The target is the disintegrin domain of GON-1, a disintegrin and metalloproteinase with thrombospondin motifs from Caenorhabditis elegans: FVRDEPGKKYDAHQQCKFVFGPASELCPYMPTCRRLWCATFYGSQMGCRTQHMPWADGTPCDESRSMFCHHGACVRLAPESLTKI

The starting design is an antibody Fv, numbered sequentially along each of its chains, VH and VL: VH: QVQLVESGGGVVRPGRSLRLSCAASGFTISRNNMNWVRQAPGKGLEWVAYIRYDGGDKYYRDSVKGRFTISRDDSKNTLYLQMNSLRTEDTAVYYCARADELEDSYDGETMVMDVWGLGTTVTVSS VL: DIVMTQSPLSLSVTPGEPASISCRSSQSIKEGGMSALLDWYLQKPGHSPQLLIYLVSNRLSGVPDRFSGSGSGTEYTLKISRVEAEDVGVYYCMQSSFLPFTFGQGTKLEIK

Modelled complex:
Amino acid sequence: FVRDEPGKKYDAHQQCKFVFGPASELCPYMPTCRRLWCATFYGSQMGCRTQHMPWADGTPCDESRSMFCHHGACVRLAPESLTKI
Amino acid sequence: QVQLVESGGGVVRPGRSLRLSCAASGFTISRNNMNWVRQAPGKGLEWVAYIRYDGGDKYYRDSVKGRFTISRDDSKNTLYLQMNSLRTEDTAVYYCARADELEDSYDGETMVMDVWGLGTTVTVSS
Amino acid sequence: DIVMTQSPLSLSVTPGEPASISCRSSQSIKEGGMSALLDWYLQKPGHSPQLLIYLVSNRLSGVPDRFSGSGSGTEYTLKISRVEAEDVGVYYCMQSSFLPFTFGQGTKLEIK
């Protein structure tokens, strides 16, 4: 059922570990939601890589945790979603 | 009107400290990664520091690491740069810049500095 | 650090003539499977820098189509097909593929 969105259980850091393995971490400088960018090293320099998938729906995308990823966009929860199970 | 305005620059001797502020108006910084970029007199642009939208990650160029601290106060809509142990080579105009994702990037690869402040001048001299 | 080297460092152009600015990186900034994060900024005299082109070749909304970017690997180029008086200033390339982010040294464009 859609109300238990996977990004509510697994943050973007954990999502990188699912995609690229347990040593992977979230890219610190790429945008939120649209693509899951994960940190990697090319020699001694940090870069980022992706498999071109968005962040999971329900992943927080702001510091106050009032906005969440939905189909690759950072959106505020609608009032009706706050009043349903 | 989207705007960034820096303040806190001045003339100081080597070894002293300054704190720069960057006040945002026309938008809230709570969703934006933020940068400081500097420009020495008659020289080019030099990236200085970066802070993620949630304050979780901070990065610095090597020459300022350990001396400068970037921070943000989203409730005041303001970015800061604390500059300790200043050196003459830190003399520059300091700009703050908003990093933003542009809508036409299909892979979300773009975090470009689309809004820049007016700059504040820091002069470190004996 | 990835060094971004621009050439020429200065150029003087007759209005209506083309201009070309190159930017070379000390190592590839294009990784397997991702775009090169190479941007171009213009700093007009007395002003803050402004974004012109991002992701090598994409013009920011409002930037005239006489500006174009191209390149791959370690070689990138900004072209102005017909220089106008308003194009005067210093052009910077910047890479954000790798930390630390680095700018080229700048290319000053003047009108003859």

The site on the target combines loop residues, including Pro28 to Pro31, Arg34, Arg35, Trp37 and Cys61 to Glu63, with strand residues Tyr42, Gln45 to Arg49 and Arg76. All structures and outcomes here come from computational prediction, with no laboratory measurement behind them. Each trial mutates the working design, the best so far, and is compared with it. The starting design has no reliable predicted pose on the target, so its contacts are unknown.

## Trial 1: VH Asp107

Isoleucine in place of VH Asp107 exchanges a charge in CDR-H3 for a branched hydrocarbon. The variant is expected to be a weaker binder and is set aside. Its pose is also uncertain, so no contact accounts for the loss.

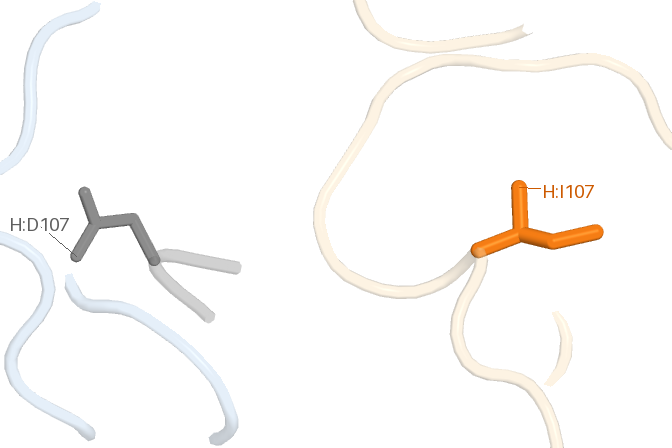
Isoleucine (orange) in place of VH Asp107 (gray), with the old binder overlaid on the new pose and no target residue (blue in other close-ups) near enough to draw. Here and below, any dashes link polar atoms that lie close in one sampled model; only those that persist from model to model count as bonds in the text.

## Trial 2: VH Tyr53

Phenylalanine in place of VH Tyr53 keeps an aromatic ring in CDR-H2 and removes its hydroxyl. A weaker binder is expected, and tyrosine stays. Without a dependable pose, the result cannot be traced to a lost hydrogen bond.

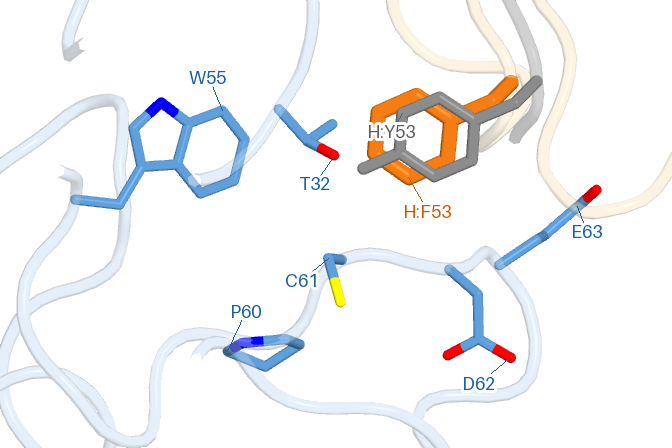
Phenylalanine in place of VH Tyr53, with target Thr32, Trp55 and Pro60 to Glu63.

## Trial 3: VH Asp57

Arginine in place of VH Asp57 reverses a charge in CDR-H2 and lengthens the side chain. This design is expected to be a weaker binder and is dropped. Whether charge or size is responsible remains unresolved.

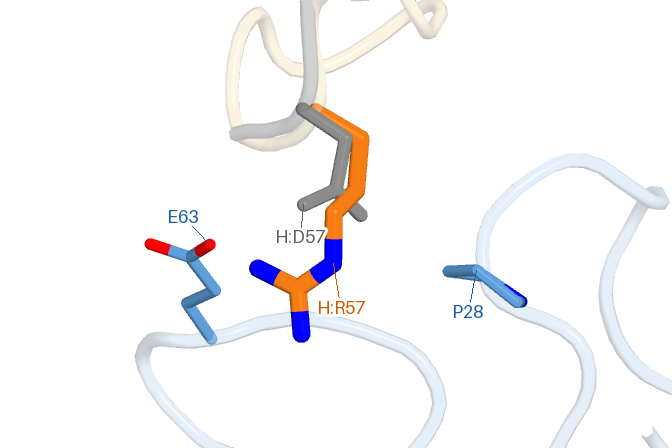
Arginine in place of VH Asp57, with the old binder overlaid on the new pose and target Pro28 and Glu63 shown.

## Trial 4: VH Arg52

Tyrosine in place of VH Arg52, also in CDR-H2, trades a flexible cation for a neutral ring. The expected result is a weaker binder, so arginine remains. Neither residue can be assigned a partner on the target.

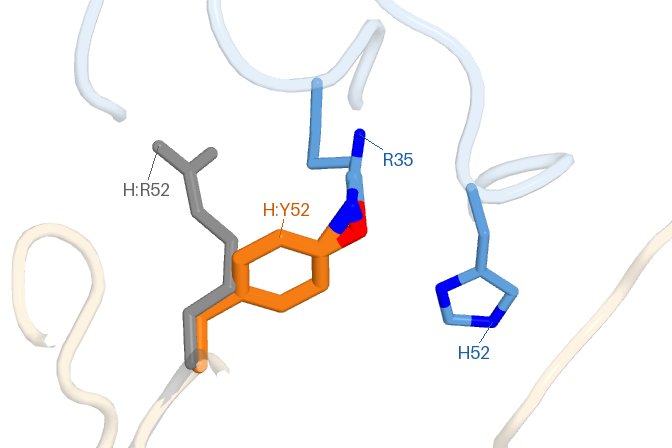
Tyrosine in place of VH Arg52, with the old binder overlaid on the new pose and target Arg35 and His52 shown.

## Trial 5: VL Phe98

Tryptophan in place of VL Phe98 enlarges an aromatic side chain in CDR-L3. The mutant is expected to be a weaker binder and is not kept. The indole may be harder to accommodate, though the pose is too uncertain to establish a clash.

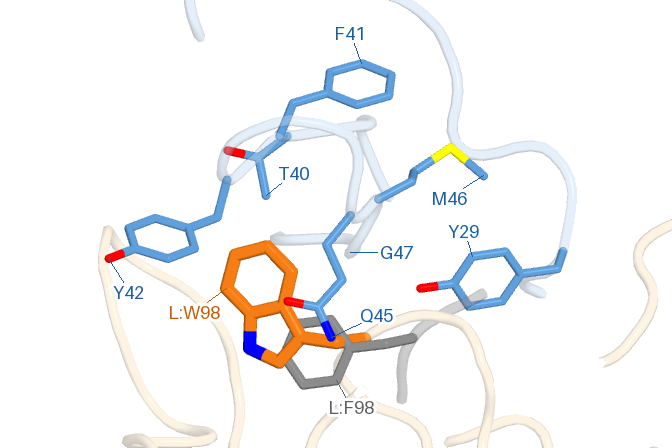
Tryptophan in place of VL Phe98, with target Tyr29, Thr40 to Tyr42 and Gln45 to Gly47.

## Trial 6: VH Glu101

Aspartate in place of VH Glu101 preserves a negative charge in CDR-H3 on a side chain one methylene shorter. This is expected to give a weaker binder, and glutamate is retained. Reach may matter here, although no reliable contacts support that inference.

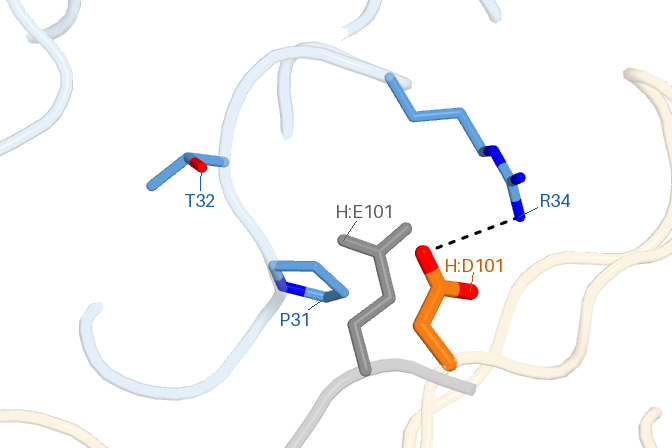
Aspartate in place of VH Glu101, with target Pro31, Thr32 and Arg34.

## Trial 7: VH Asn33 and VL Leu37

Leucine in place of VH Asn33 removes an amide from CDR-H1, while methionine in place of VL Leu37 puts a more flexible side chain in CDR-L1. The double mutant is expected to be a weaker binder, and both mutations are discarded. Its placement is unclear, and their effects cannot be separated.

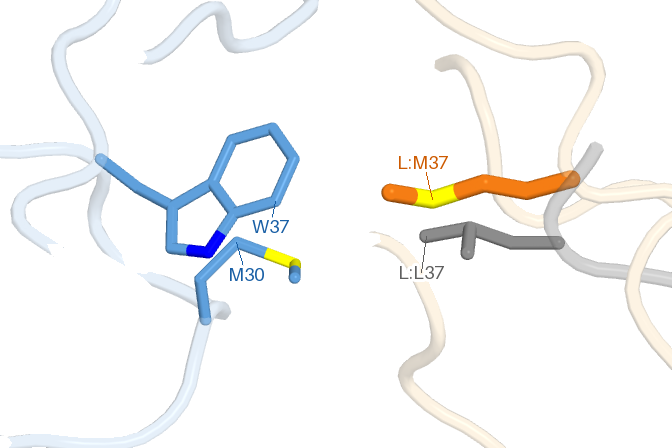
Methionine in place of VL Leu37, with target Met30 and Trp37.

## Trial 8: VH Arg31 and VL Leu37

Serine in place of VH Arg31 removes a positive charge from CDR-H1, again alongside methionine in place of VL Leu37. Predicted binding is about the same, and neither mutation is adopted. The pose remains unsettled. Comparison with trial 7 suggests that the loss there comes from VH Leu33, but methionine is not tested alone.

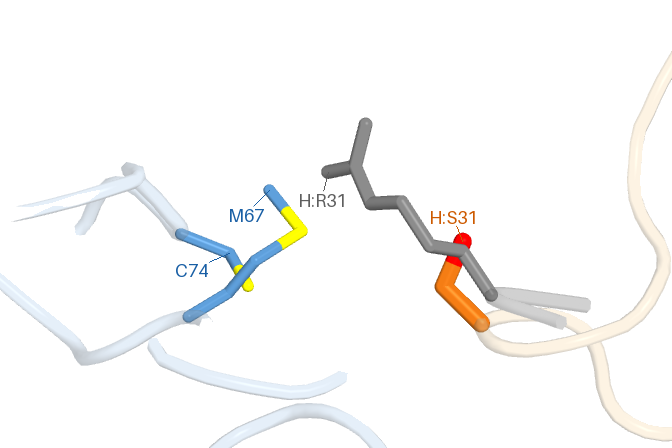
Serine in place of VH Arg31, with target Met67 and Cys74.

## Trial 9: VH Tyr59

Proline in place of VH Tyr59 exchanges an aromatic residue in CDR-H2 for a small cyclic one. The variant is expected to be a weaker binder, so tyrosine stays. Lost aromatic surface or a constrained backbone could be responsible, with no trustworthy contacts to decide between them.

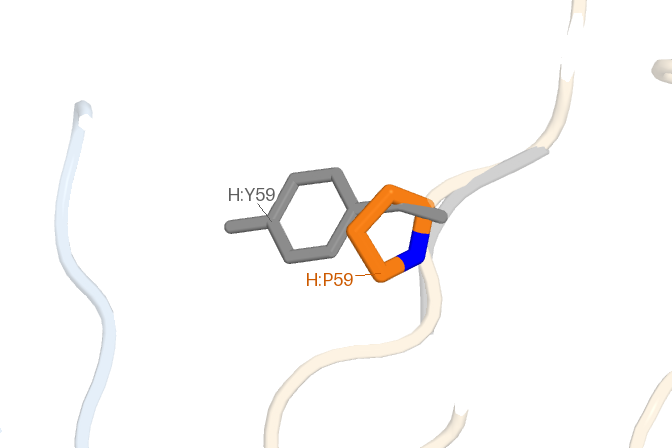
Proline in place of VH Tyr59, with the old binder overlaid on the new pose and no target residue near enough to draw.

## Trial 10: VH Arg52

Isoleucine in place of VH Arg52 introduces a shorter, nonpolar side chain. A weaker binder is expected, and the working design is unchanged. Since tyrosine also loses here, arginine's charge or flexibility may be useful, though contacts remain undefined.

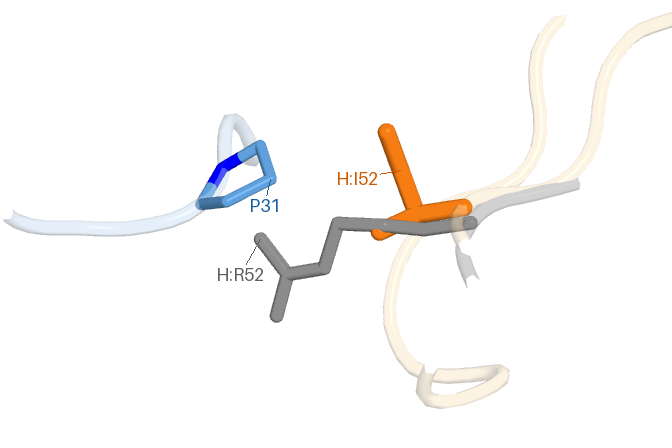
Isoleucine in place of VH Arg52, with the old binder overlaid on the new pose and target Pro31 shown.

## Trial 11: VH Asp57

Histidine in place of VH Asp57 replaces the carboxylate with a largely neutral ring. This mutant is expected to be a weaker binder and is dropped. It has no dependable pose, but together with the arginine result it suggests a preference for a small or acidic residue.

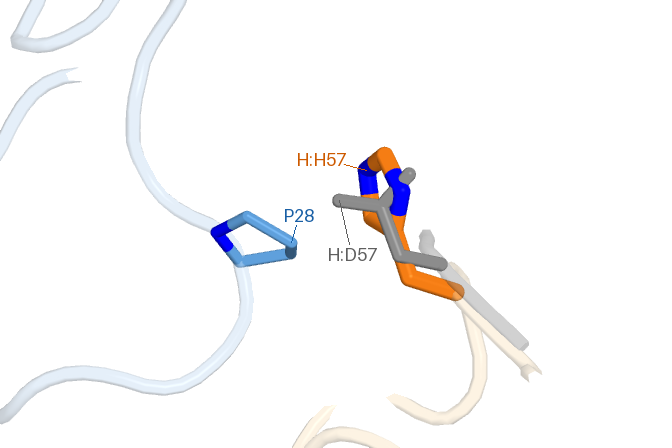
Histidine in place of VH Asp57, with target Pro28.

## Trial 12: VH Met111

Lysine in place of VH Met111 keeps a long, unbranched side chain in CDR-H3 and adds a charge. The design is expected to be a weaker binder, so methionine remains. Burying a charge could be costly, although the uncertain pose leaves this a conjecture.

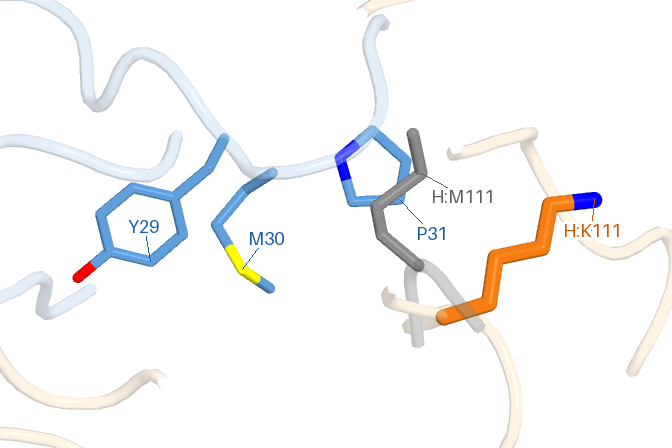
Lysine in place of VH Met111, with target Tyr29, Met30 and Pro31.

## Trial 13: VH Ser105

Glutamate in place of VH Ser105 adds length and negative charge at a CDR-H3 position whose contacts are unknown. The variant is expected to be a far stronger binder and becomes the working design.

The complex now has an interpretable pose, yet VH Glu105 makes no consistent contact with the target, so direct contacts do not explain the gain. It may favor a suitable loop conformation or add long-range attraction to the target's arginines.

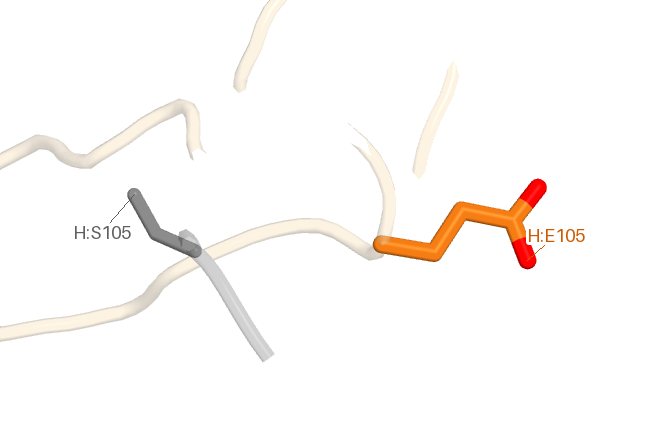
Glutamate in place of VH Ser105, with the old binder overlaid on the new pose and no target residue near enough to draw.

## Trial 14: VH Glu109 and VL Ser97

This trial combines serine in place of VH Glu109, in CDR-H3, with leucine in place of VL Ser97, in CDR-L3. The glutamate forms salt bridges with target Arg34 and Arg35, rests against Pro31 and Trp37, and hydrogen bonds to Trp37. VL Ser97 has a backbone hydrogen bond to target Tyr29. The pair is expected to yield a stronger binder, and both mutations are carried forward.

VH Ser109 only grazes target Pro31 and Arg34, while VL Leu97 keeps the backbone bond and adds packing against target Trp37. Elsewhere, VL Glu31 gains contact with target Trp37 and Arg49, and VH Asp54 with target Glu63. VH Tyr53 loses contact with target Thr32, and VL Gln27 loses its hydrogen bond to target Gln45. Nonpolar packing around the target's tryptophan may outweigh the salt bridges, whose benefit is often offset by the cost of shedding water. Neither mutation can be credited alone.

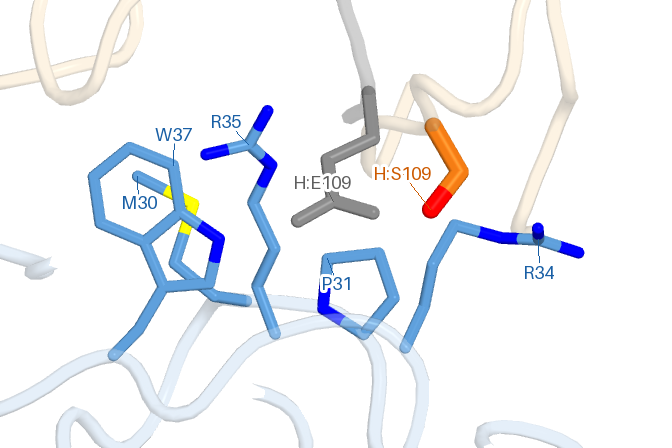
Serine in place of VH Glu109, with target Met30, Pro31, Arg34, Arg35 and Trp37.

## Trial 15: VH Glu101

Aspartate in place of VH Glu101 is tested in the current working design, where the glutamate lies against target Pro31. As in trial 6, a weaker binder is expected, and glutamate stays. Aspartate still touches the proline, so the contacts leave the loss unexplained. Both results suggest that the longer side chain fits better.

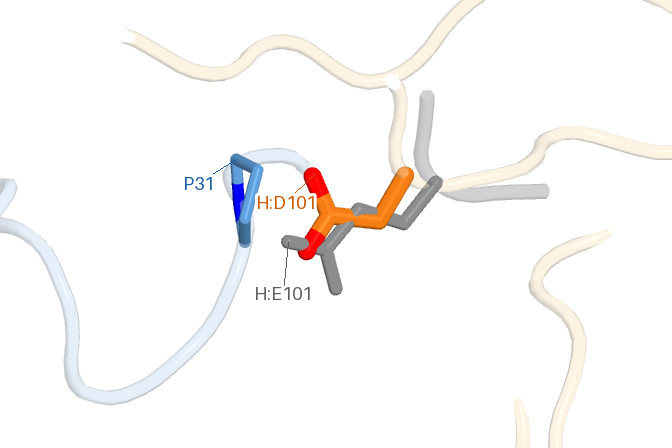
Aspartate in place of VH Glu101, with target Pro31.

## Trial 16: VL Ser96 and VL Phe98

CDR-L3 receives threonine in place of VL Ser96 and threonine in place of VL Phe98. The serine lightly brushes target Tyr29 and Met30, while the phenylalanine sits against target Tyr42, Gln45 and Gly47. The variant is expected to be a weaker binder, and neither mutation is kept.

VL Thr96 makes the same marginal contacts, and VL Thr98 retains target Gln45 and Gly47 but loses Tyr42. VH Asp107 gains a backbone hydrogen bond to target Arg34, and VH Ser109 settles against target Pro31. Lost aromatic packing is a plausible cause, although an effect of VL Thr96 cannot be excluded.

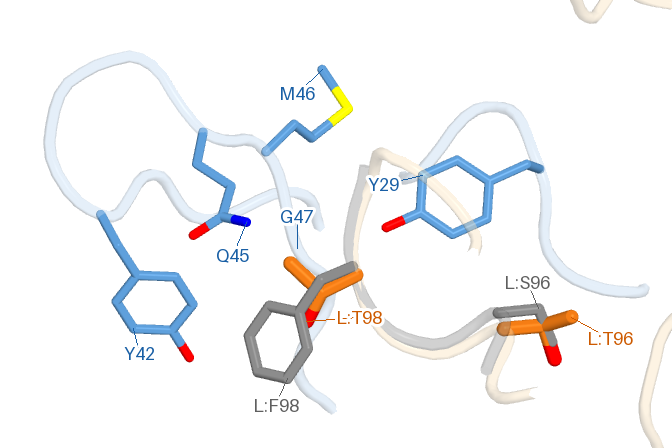
Threonine in place of both VL Ser96 and VL Phe98, with target Tyr29, Tyr42 and Gln45 to Gly47.

## Trial 17: VH Tyr53

Phenylalanine in place of VH Tyr53 is tested again, now with the tyrosine lying against target Glu63. This design is expected to be a stronger binder and becomes the working design.

The ring now meets target Asp62. Removing the hydroxyl may let it settle without burying a polar group, though the change of partner alone does not explain the gain. Because the same mutation loses in trial 2, any such benefit appears to depend on the mutations adopted since.

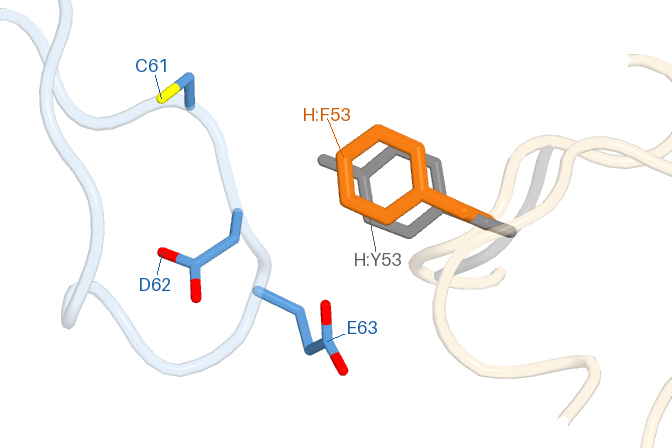
Phenylalanine in place of VH Tyr53, with target Cys61, Asp62 and Glu63.

## Final design

The best design carries VH Phe53, VH Glu105, VH Ser109 and VL Leu97. It is expected to be a far stronger binder than the starting design, and its interface is predicted with moderate confidence.

Its sequence is: VH: QVQLVESGGGVVRPGRSLRLSCAASGFTISRNNMNWVRQAPGKGLEWVAYIRFDGGDKYYRDSVKGRFTISRDDSKNTLYLQMNSLRTEDTAVYYCARADELEDEYDGSTMVMDVWGLGTTVTVSS VL: DIVMTQSPLSLSVTPGEPASISCRSSQSIKEGGMSALLDWYLQKPGHSPQLLIYLVSNRLSGVPDRFSGSGSGTEYTLKISRVEAEDVGVYYCMQSLFLPFTFGQGTKLEIK

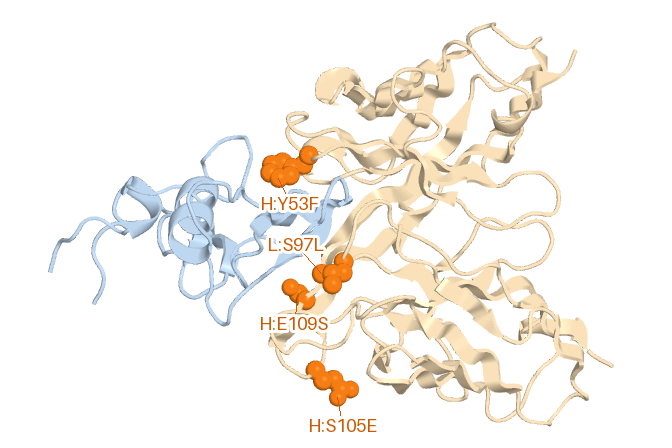
The final complex, with the target in pale blue, the binder in pale orange and side chains that differ from the start as orange spheres.

## What the predictions favor

The predictions favor aromatic and other nonpolar side chains around the target loop from Pro28 to Pro31. VH Tyr50 and Tyr59 cover target Pro28, with VH Tyr50 also hydrogen bonding to its backbone. VL Leu99 and Phe101 meet target Tyr29, and VL Leu37 and VH Met111 meet target Met30. VH Arg52 and Asp57 also touch target Pro28, and VH Glu101 touches target Pro31; each of these three outranks every replacement tried.

CDR-L3 supplies hydrophobic packing and backbone hydrogen bonds. VL Leu97 lies against target Trp37, VL Phe98 reaches target Tyr42, and VL Leu99 pairs its backbone with that of target Met46. In CDR-H3, acidity is favored selectively: VH Glu103 forms a salt bridge with target Arg34, and glutamate at VH 105 gives a large predicted gain without a steady contact. Serine is nevertheless preferred to glutamate at VH 109 when introduced together with VL Leu97. Phenylalanine at VH 53 is favored with the other adopted mutations present, but not in the starting design.

The predictions argue against proline at VH 59, aspartate at VH 101, isoleucine at VH 107, lysine at VH 111 and tryptophan at VL 98. Leucine at VH 33 and threonine at VL 96 and 98 are also disfavored, less certainly, because each appears only in a double mutant.